User: What chemical problem does a binder face on the AraC effector-binding domain-containing protein from Serinicoccus? Here are the target and a 64-residue minibinder.

Target: MTEHAPALVTVDPRHAAVVSGLGLPAEEVRSFFDSAFRTLHRQLESQHLTPAGPAFAWFLGPPGDTTDVQVGHEIDLSFVPTAPVDTLQLPGGQAAQLVHEGSYDDLGRSWQRLVDWVRSQGLDSGGGLLEEYLTEPGPDVDPDTVRTRLSWFVTRQE

Starting binder: DDDDDWLIELMIALLIAISFLLYLYREYRKSSGGGDEDEEEIEKFIEYLDEVFEELIEIFKKRR

Computed backbone of the complex, before any changes:
């Protein structure tokens, strides 16, 4: 069983292709993801490109009944998007980061651990939230082996 | 209040993760196309993920 402690890391900016879900109600999340990634992967395939990194979800919205989310992949600079796909520069800087391995119940606990850790470090948590989906599909479908990298972009409090 | 706000964000993040897994394994099902054993195991996992998603939606709606 792999356990990760939260850590503060410095990351570089990344060039990404995304589809935006604005004001997205919770019950529409599943269909949004299906449509978004299907569209993005079709455009990549038509240009003979593959993702340059794992799939991700980028959150900037406030808490509420809906969320603003952008989903996509890091991509090569040669990629030319067509609506609804657009490009996004994922930020560089400091992030509180945790790699979660396990079921969905454990994922929520891992986010809570990250939140608690950020507060305990006196960090300003005004930056965005990033989920990166590290697991590739395979014939052995075990929820306990799903890996998700959680990042919360932060600044140091003065 | 503020505690409820963070719980809502965590639940949305979880729904997002499950939604991506559903997409991923449905795409895997299409591309693998062949083995009876693989197809059956993947279908069971997709069914499991759909059930988890629906349970989370009900929990989310109850908090409203």
């Amino acid at each position: 069983m792999t356990e990760h402690a939260p850590a503060l890391v410095t990351v570089d900016p990344r060039h990404a292709a995304v589809v935006s879900g604005l004001g997205l109600p919770a019950e529409e999340v599943r269909s949004f993801f299906d449509s978004a990634f299907r569209t993005l992967h079709r455009q990549l395939e038509s240009q003979h490109l593959t993702p340059a990194g794992p799939a991700f979800a980028w959150f900037l919205g406030p808490p509420g009944d809906t969320t603003d989310v952008q989903v996509g992949h890091e991509i090569d600079l040669s990629f030319v998007p067509t609506a609804p796909v657009d490009t996004l520069q994922l930020p560089g800087g400091q992030a509180a980061q945790l790699v979660h391995e396990g079921s969905y119940d454990d994922l929520g606990r891992s986010w809570q651990r990250l939140v608690d850790w950020v507060r305990s470090q006196g960090l300003d948590s005004g930056g965005g939230l990033l989920e990166e989906y590290l697991t590739e599909p395979g014939p052995d479908v075990d929820p306990d082996t799903v890996r998700t990298r959680l990042s919360w972009f932060v600044t140091r409090q003065e | 209040d503020d505690d409820d706000d963070w719980l809502i964000e965590l639940m949305i993040a979880l729904l997002i993760a499950i939604s991506f897994l559903l997409y991923l394994y449905r795409e895997y099902r299409k591309s693998s196309g062949g083995g009876d054993e693989d197809e059956e195991e993947i279908e069971k996992f997709i069914e499991y993920l759909d059930e988890v998603f629906e349970e989370l939606i009900e929990i989310f709606k109850k908090r409203r």

Expert: It has to cover a largely hydrophobic surface of helices and strands, bordered by proline-rich loops and charged side chains. The binder's first helix lies across aromatic residues, including the target's Phe33, Phe59 and Trp111, while its second helix meets the edge of the site. All structures and binding outcomes here are computed, and none has been measured.

User: Is binding lower or higher after the binder swaps Ala13→Met and Lys30→Arg?

Expert: Higher, by prediction, so this mutant becomes the best design so far. In the first helix, Ala13 touches only the target's Trp111, whereas the longer Met also reaches Leu129 on a strand. The binder's Lys30 sits near the target's like-charged Arg38, and its replacement makes no steady contact. Fuller packing or less repulsion could each contribute.

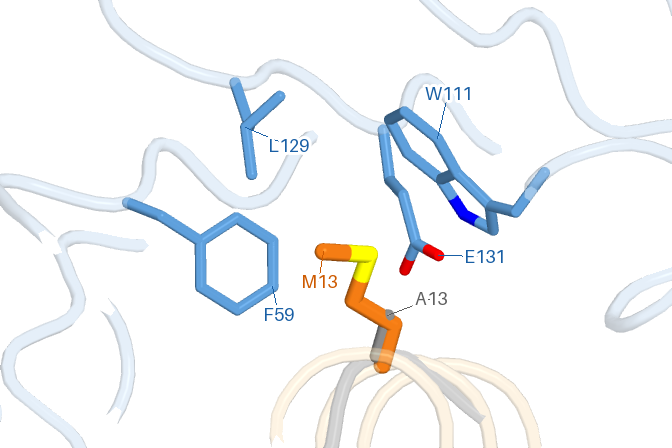
Ala13→Met beside Phe59, Trp111, Leu129 and Glu131, with the old side chain gray, the new one orange and target residues blue. In every panel, a dashed line is a polar contact in that particular model; only those that persist from model to model count as bonds in the text.

User: Suppose I add Leu10→Ile. What happens to binding?

Expert: Predicted binding increases, and the swap is carried forward. Leu10 rests on the target's Trp111, while Ile also meets Gly108 and Gln112 on the same helix. Branching closer to the backbone seems to fit that surface more snugly.

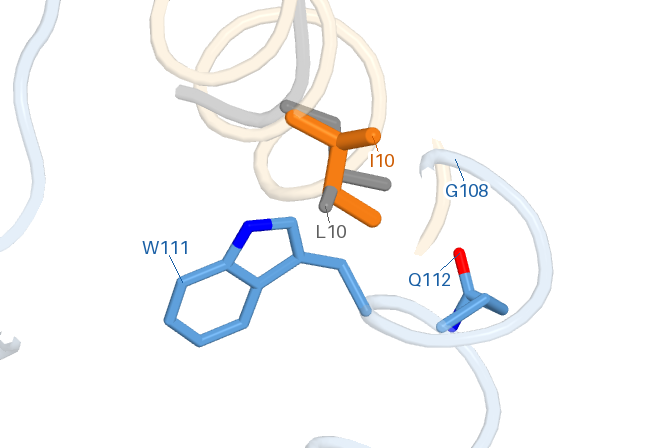
Leu10→Ile with the target's Gly108, Trp111 and Gln112.

User: True or false: the Trp6→Val, Tyr25→Phe mutant binds less tightly than the best design so far.

Expert: True, it is predicted to bind less tightly, so both swaps are dropped. Trp6 spans the target's Pro62, Val115, Leu129 and Trp152, but Val only grazes Gln112. Phe25 keeps the tyrosine's contact with target Pro137 and adds Val141. Losing the large ring at position 6 is the likelier cause, though this pair cannot establish that.

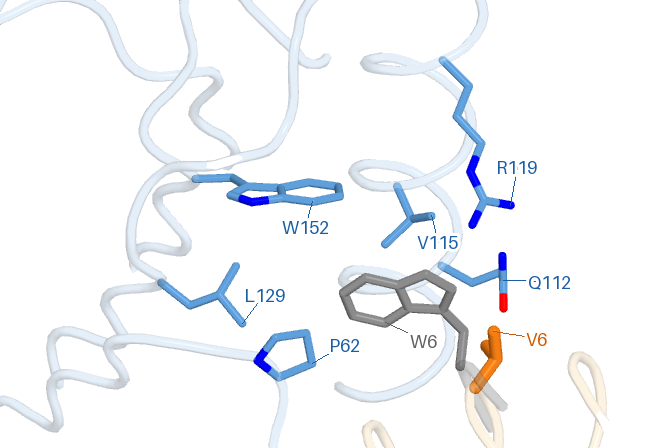
Trp6→Val with the target's Pro62, Gln112, Val115, Leu129 and Trp152.

User: Do Glu9→Leu and Glu54→Ser lower or raise binding?

Expert: They lower it in the model, and neither is kept. Glu9 lies against the target's Pro62 and Pro63. Leu keeps Pro63 and reaches Phe59 and Leu129, while the binder's Trp6 loses Pro62 and Leu129, which suggests competition for space. On the second helix, Ser54 gives up the glutamate's salt bridge to target Arg30. Either loss could matter.

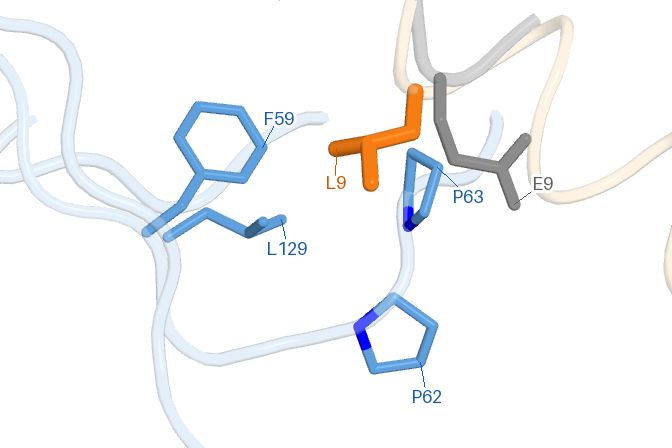
Glu9→Leu with the target's Phe59, Pro62, Pro63 and Leu129.

User: What happens if I introduce Trp6→Tyr alone?

Expert: Computed binding decreases, so Trp stays. Tyr holds on to the target's Val115 and Trp152 but misses Pro62 and Leu129. An aromatic ring alone is apparently not enough, and the broader indole seems necessary to bridge the patch.

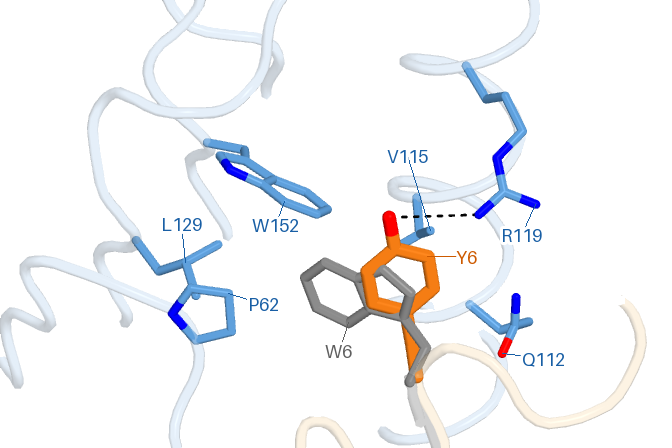
Trp6→Tyr with the target's Pro62, Val115, Leu129 and Trp152.

User: True or false: Glu9→Ala with Ile12→Met weakens binding.

Expert: False; the prediction is tighter binding, making this the best design so far. Ala9 retains the target's Pro62 and Pro63 without putting a charge against them. Ile12 touches target Pro63 and Thr67, and flexible Met extends that to Ala26 and Thr66. The binder's Leu15 also picks up target Ala26 and Val29, and its Leu21 meets Tyr104. The gain cannot be assigned to either swap alone.

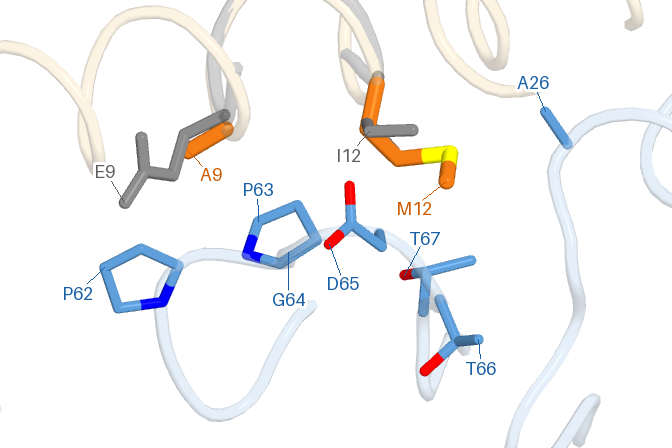
Ile12→Met and Glu9→Ala with the target's Ala26, Pro62, Pro63, Thr66 and Thr67.

User: Is binding lower or higher after Ile10→Ser?

Expert: Lower, according to the prediction, so Ile remains. Small, polar Ser keeps only the target's Gly108, leaving Trp111 and Gln112. Elsewhere, the binder's Met13 loses Leu129 and its Asp3 loses a salt bridge to Arg119. Position 10 appears to need well-shaped hydrophobic bulk.

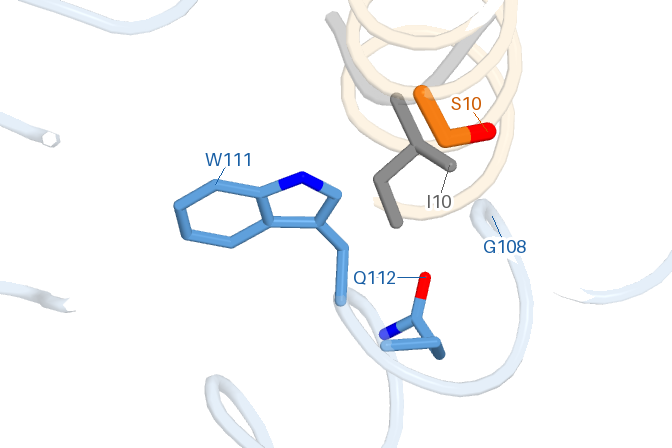
Ile10→Ser with the target's Gly108, Trp111 and Gln112.

User: Say I introduce Glu41→Arg and Glu54→Asp. How does binding respond?

Expert: Predicted binding stays put, and the pair is not adopted. On the second helix, Glu41 touches the target's Val141 and sits near the like-charged Asp140. Arg forms a salt bridge with Asp140 and a hydrogen bond to the Pro139 backbone. Asp54 preserves the bridge to target Arg30. Water may compete for these peripheral polar contacts, limiting their value.

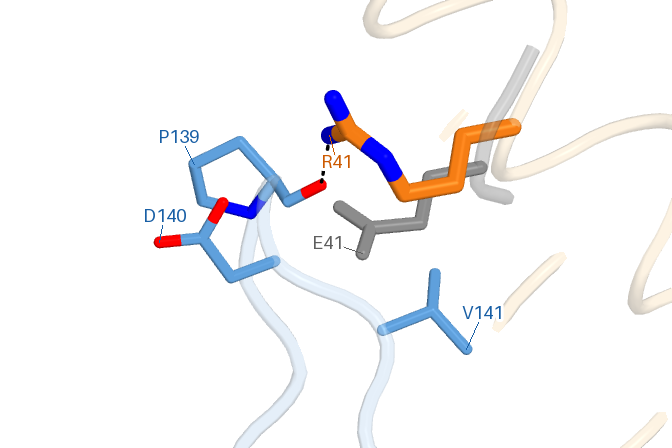
Glu41→Arg with the target's Pro139, Asp140 and Val141.

User: True or false: the Leu14→Val mutant binds less tightly.

Expert: False; modelled binding is roughly equal, and Leu is retained. Both side chains reach from the first helix to the target's Leu107, so the shorter one seems sufficient.

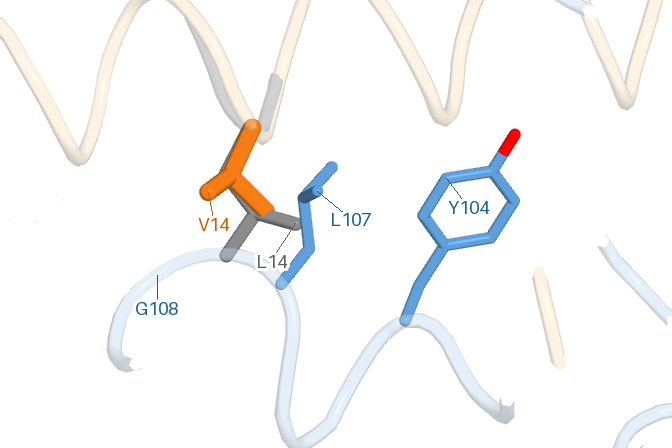
Leu14→Val with the target's Tyr104, Leu107 and Gly108.

User: Is binding lower or higher with Asp38→Lys and Ile57→Leu?

Expert: Neither; it is predicted to be essentially the same, so the design is unchanged. Both positions are on the second helix. Lys38 keeps the contact with target Pro139 and replaces a like-charge encounter with Asp140 by a salt bridge. Leu57 covers target Ala26 and Glu27 just as Ile does. The binder's Leu15 loses Ala26 and Val29, so small effects might cancel.

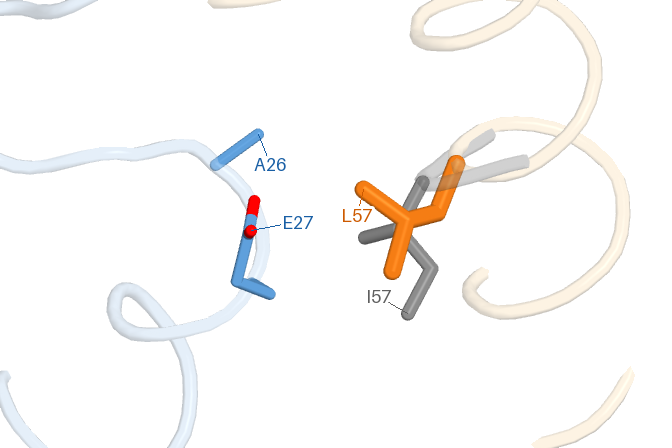
Ile57→Leu with the target's Ala26 and Glu27.

User: What if I introduce Phe20→Tyr and Glu27→Asn in the binder?

Expert: Computed binding holds steady, and neither swap is taken up. Tyr20 occupies the same pocket as Phe, among the target's Phe33, Phe37, Ala55 and Tyr133, which apparently has room for a hydroxyl. Asn27 removes a negative charge near target Asp34 but finds no steady partner.

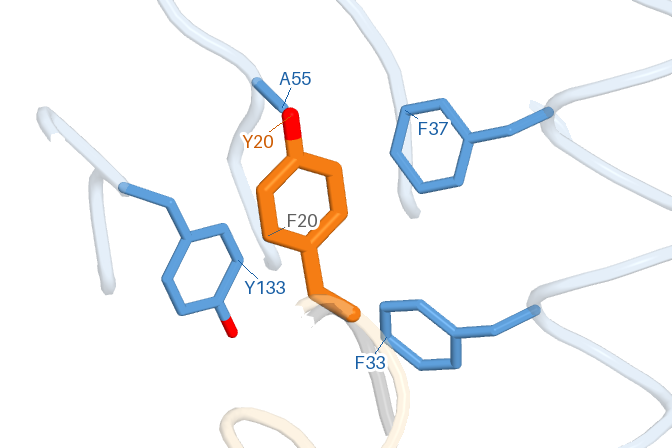
Phe20→Tyr with the target's Phe33, Phe37, Ala55 and Tyr133.

User: True or false: Ile16→Val with Phe60→Ile loosens binding.

Expert: False; predicted binding is about equal, and the originals stay. Val16 keeps the target's Phe33 and Phe59 but loses Val29 and Val69. Near the end of the second helix, Phe60 lies on target Ala26 and Asp65, whereas Ile only brushes Ala26. The binder's Met12 and Arg64 gain contact with Asp65 as Arg63 loses it, so the contacts do not clearly explain the tolerance.

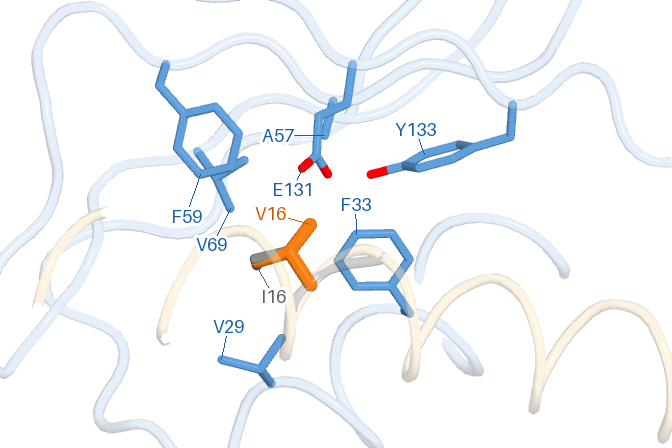
Ile16→Val with the target's Val29, Phe33, Phe59 and Val69.

User: Does Tyr25→Met lower or raise binding?

Expert: The predicted binding is lower, so Tyr is kept. Late in the first helix, Tyr25 rests on the target's loop residue Pro137, while Met touches Val141 instead. Aromatic faces pack well against proline, which may be what is missing. The binder's Leu15 also loses Ala26 and Val29.

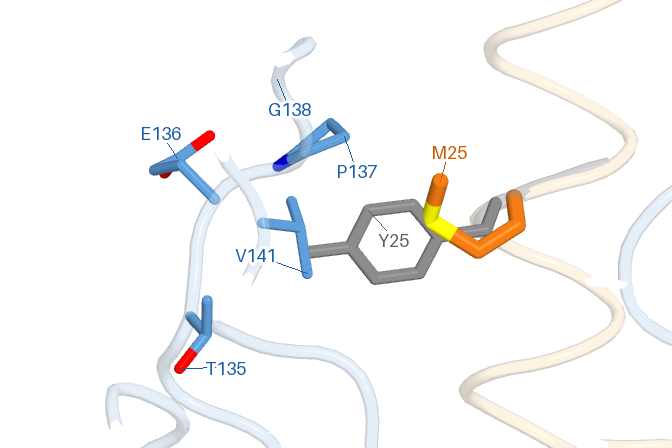
Tyr25→Met with the target's Pro137, Gly138 and Val141.

User: Suppose I introduce Met13→Val and Ala17→Ile. What happens?

Expert: Predicted binding falls sharply, and both are discarded. Met13 in the best design so far reaches the target's Phe59, Pro63, Trp111 and Leu129, but Val retains only Trp111. One turn along, Ala17 touches target Tyr104, whereas Ile presses against Leu107, Glu131 and Tyr133. The binder's Trp6 and Ala9 both lose Pro62, and Trp6 loses Leu129 too. A cavity at position 13, crowding at 17, or both could unseat the helix.

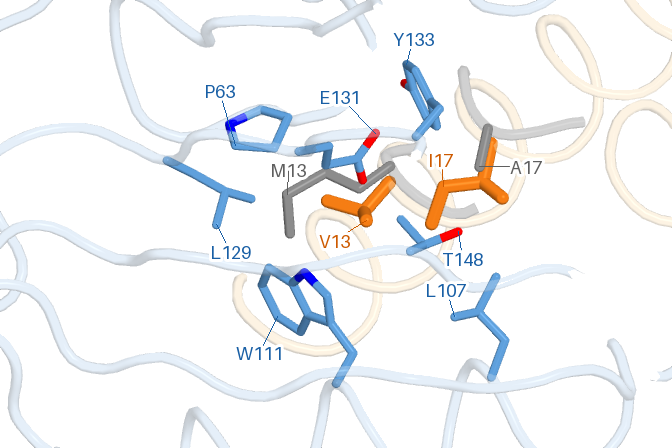
Met13→Val and Ala17→Ile with the target's Pro63, Leu107, Trp111, Leu129, Glu131 and Tyr133.

User: True or false: Asp38→Lys by itself gives weaker binding.

Expert: False; the model puts it roughly level, and Asp stays. Lys again touches the target's Pro139 and pairs with Asp140, while the binder's Met13 loses Leu129. Even on its own, matching this loop's charge brings no clear net benefit.

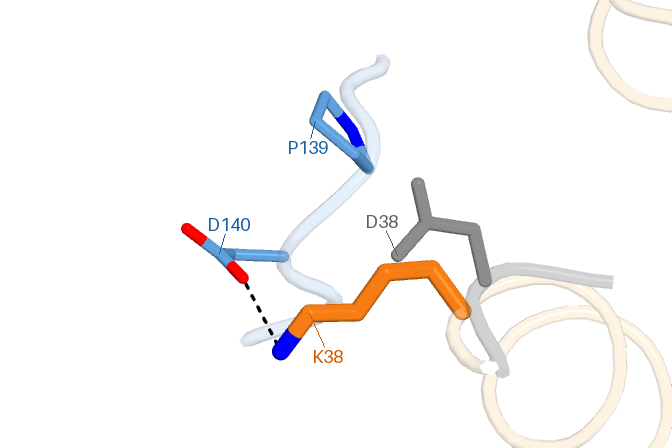
Asp38→Lys with the target's Pro139 and Asp140.

User: Is binding lower or higher after Ser19→Ala?

Expert: Neither; the prediction is essentially unchanged, so Ser remains. In the middle of the first helix, Ser19 touches the target's Val29 and Phe33, and Ala keeps only Phe33. The hydroxyl seems dispensable.

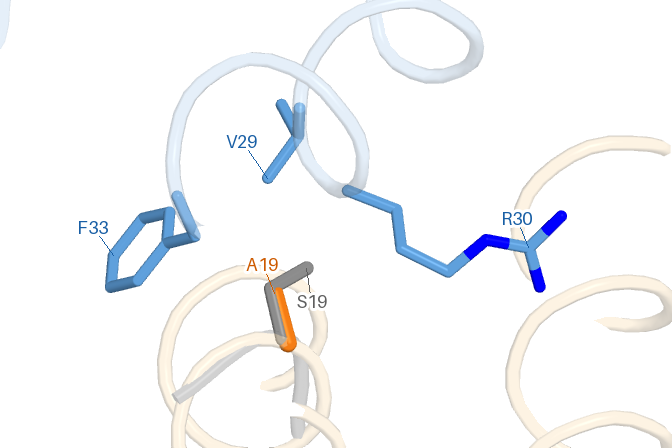
Ser19→Ala with the target's Val29, Arg30 and Phe33.

User: Which design is best overall, and what does this target want from a binder?

Expert: The best carries Glu9→Ala, Leu10→Ile, Ile12→Met, Ala13→Met and Lys30→Arg. It is predicted to bind far better than the starting design, with a confidently modelled interface.

Final binder: DDDDDWLIAIMMMLLIAISFLLYLYREYRRSSGGGDEDEEEIEKFIEYLDEVFEELIEIFKKRR

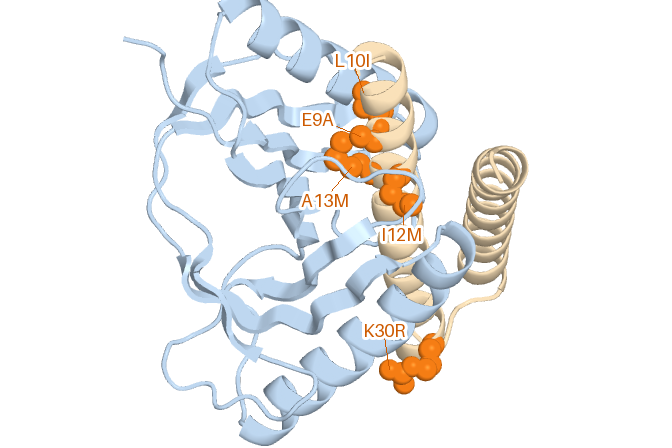
The whole final complex, with the target pale blue, the binder pale orange and side chains that differ from the start as orange spheres.

The predictions favor close hydrophobic packing along the binder's first helix. Single swaps give the clearest support to Trp6 against the target's Leu129 and Trp152, Ile10 against Trp111, and Tyr25 against Pro137. Paired swaps point to long, flexible Met at positions 12 and 13, with small Ala at 9 and 17. The binder's Ile16 and Phe20 cover the target's aromatic patch around Phe33 and appear to tolerate close relatives, as do positions 14 and 19.

On the second helix, acidic residues at 50 and 54 pair with the target's Arg30, while new salt bridges to Asp140 bring no predicted gain. The changes to avoid are a smaller side chain at 6, a small polar one at 10 and loss of the ring at 25. Shortening Met13 or adding bulk at 9 or 17 also looks risky, though those swaps are seen only in pairs.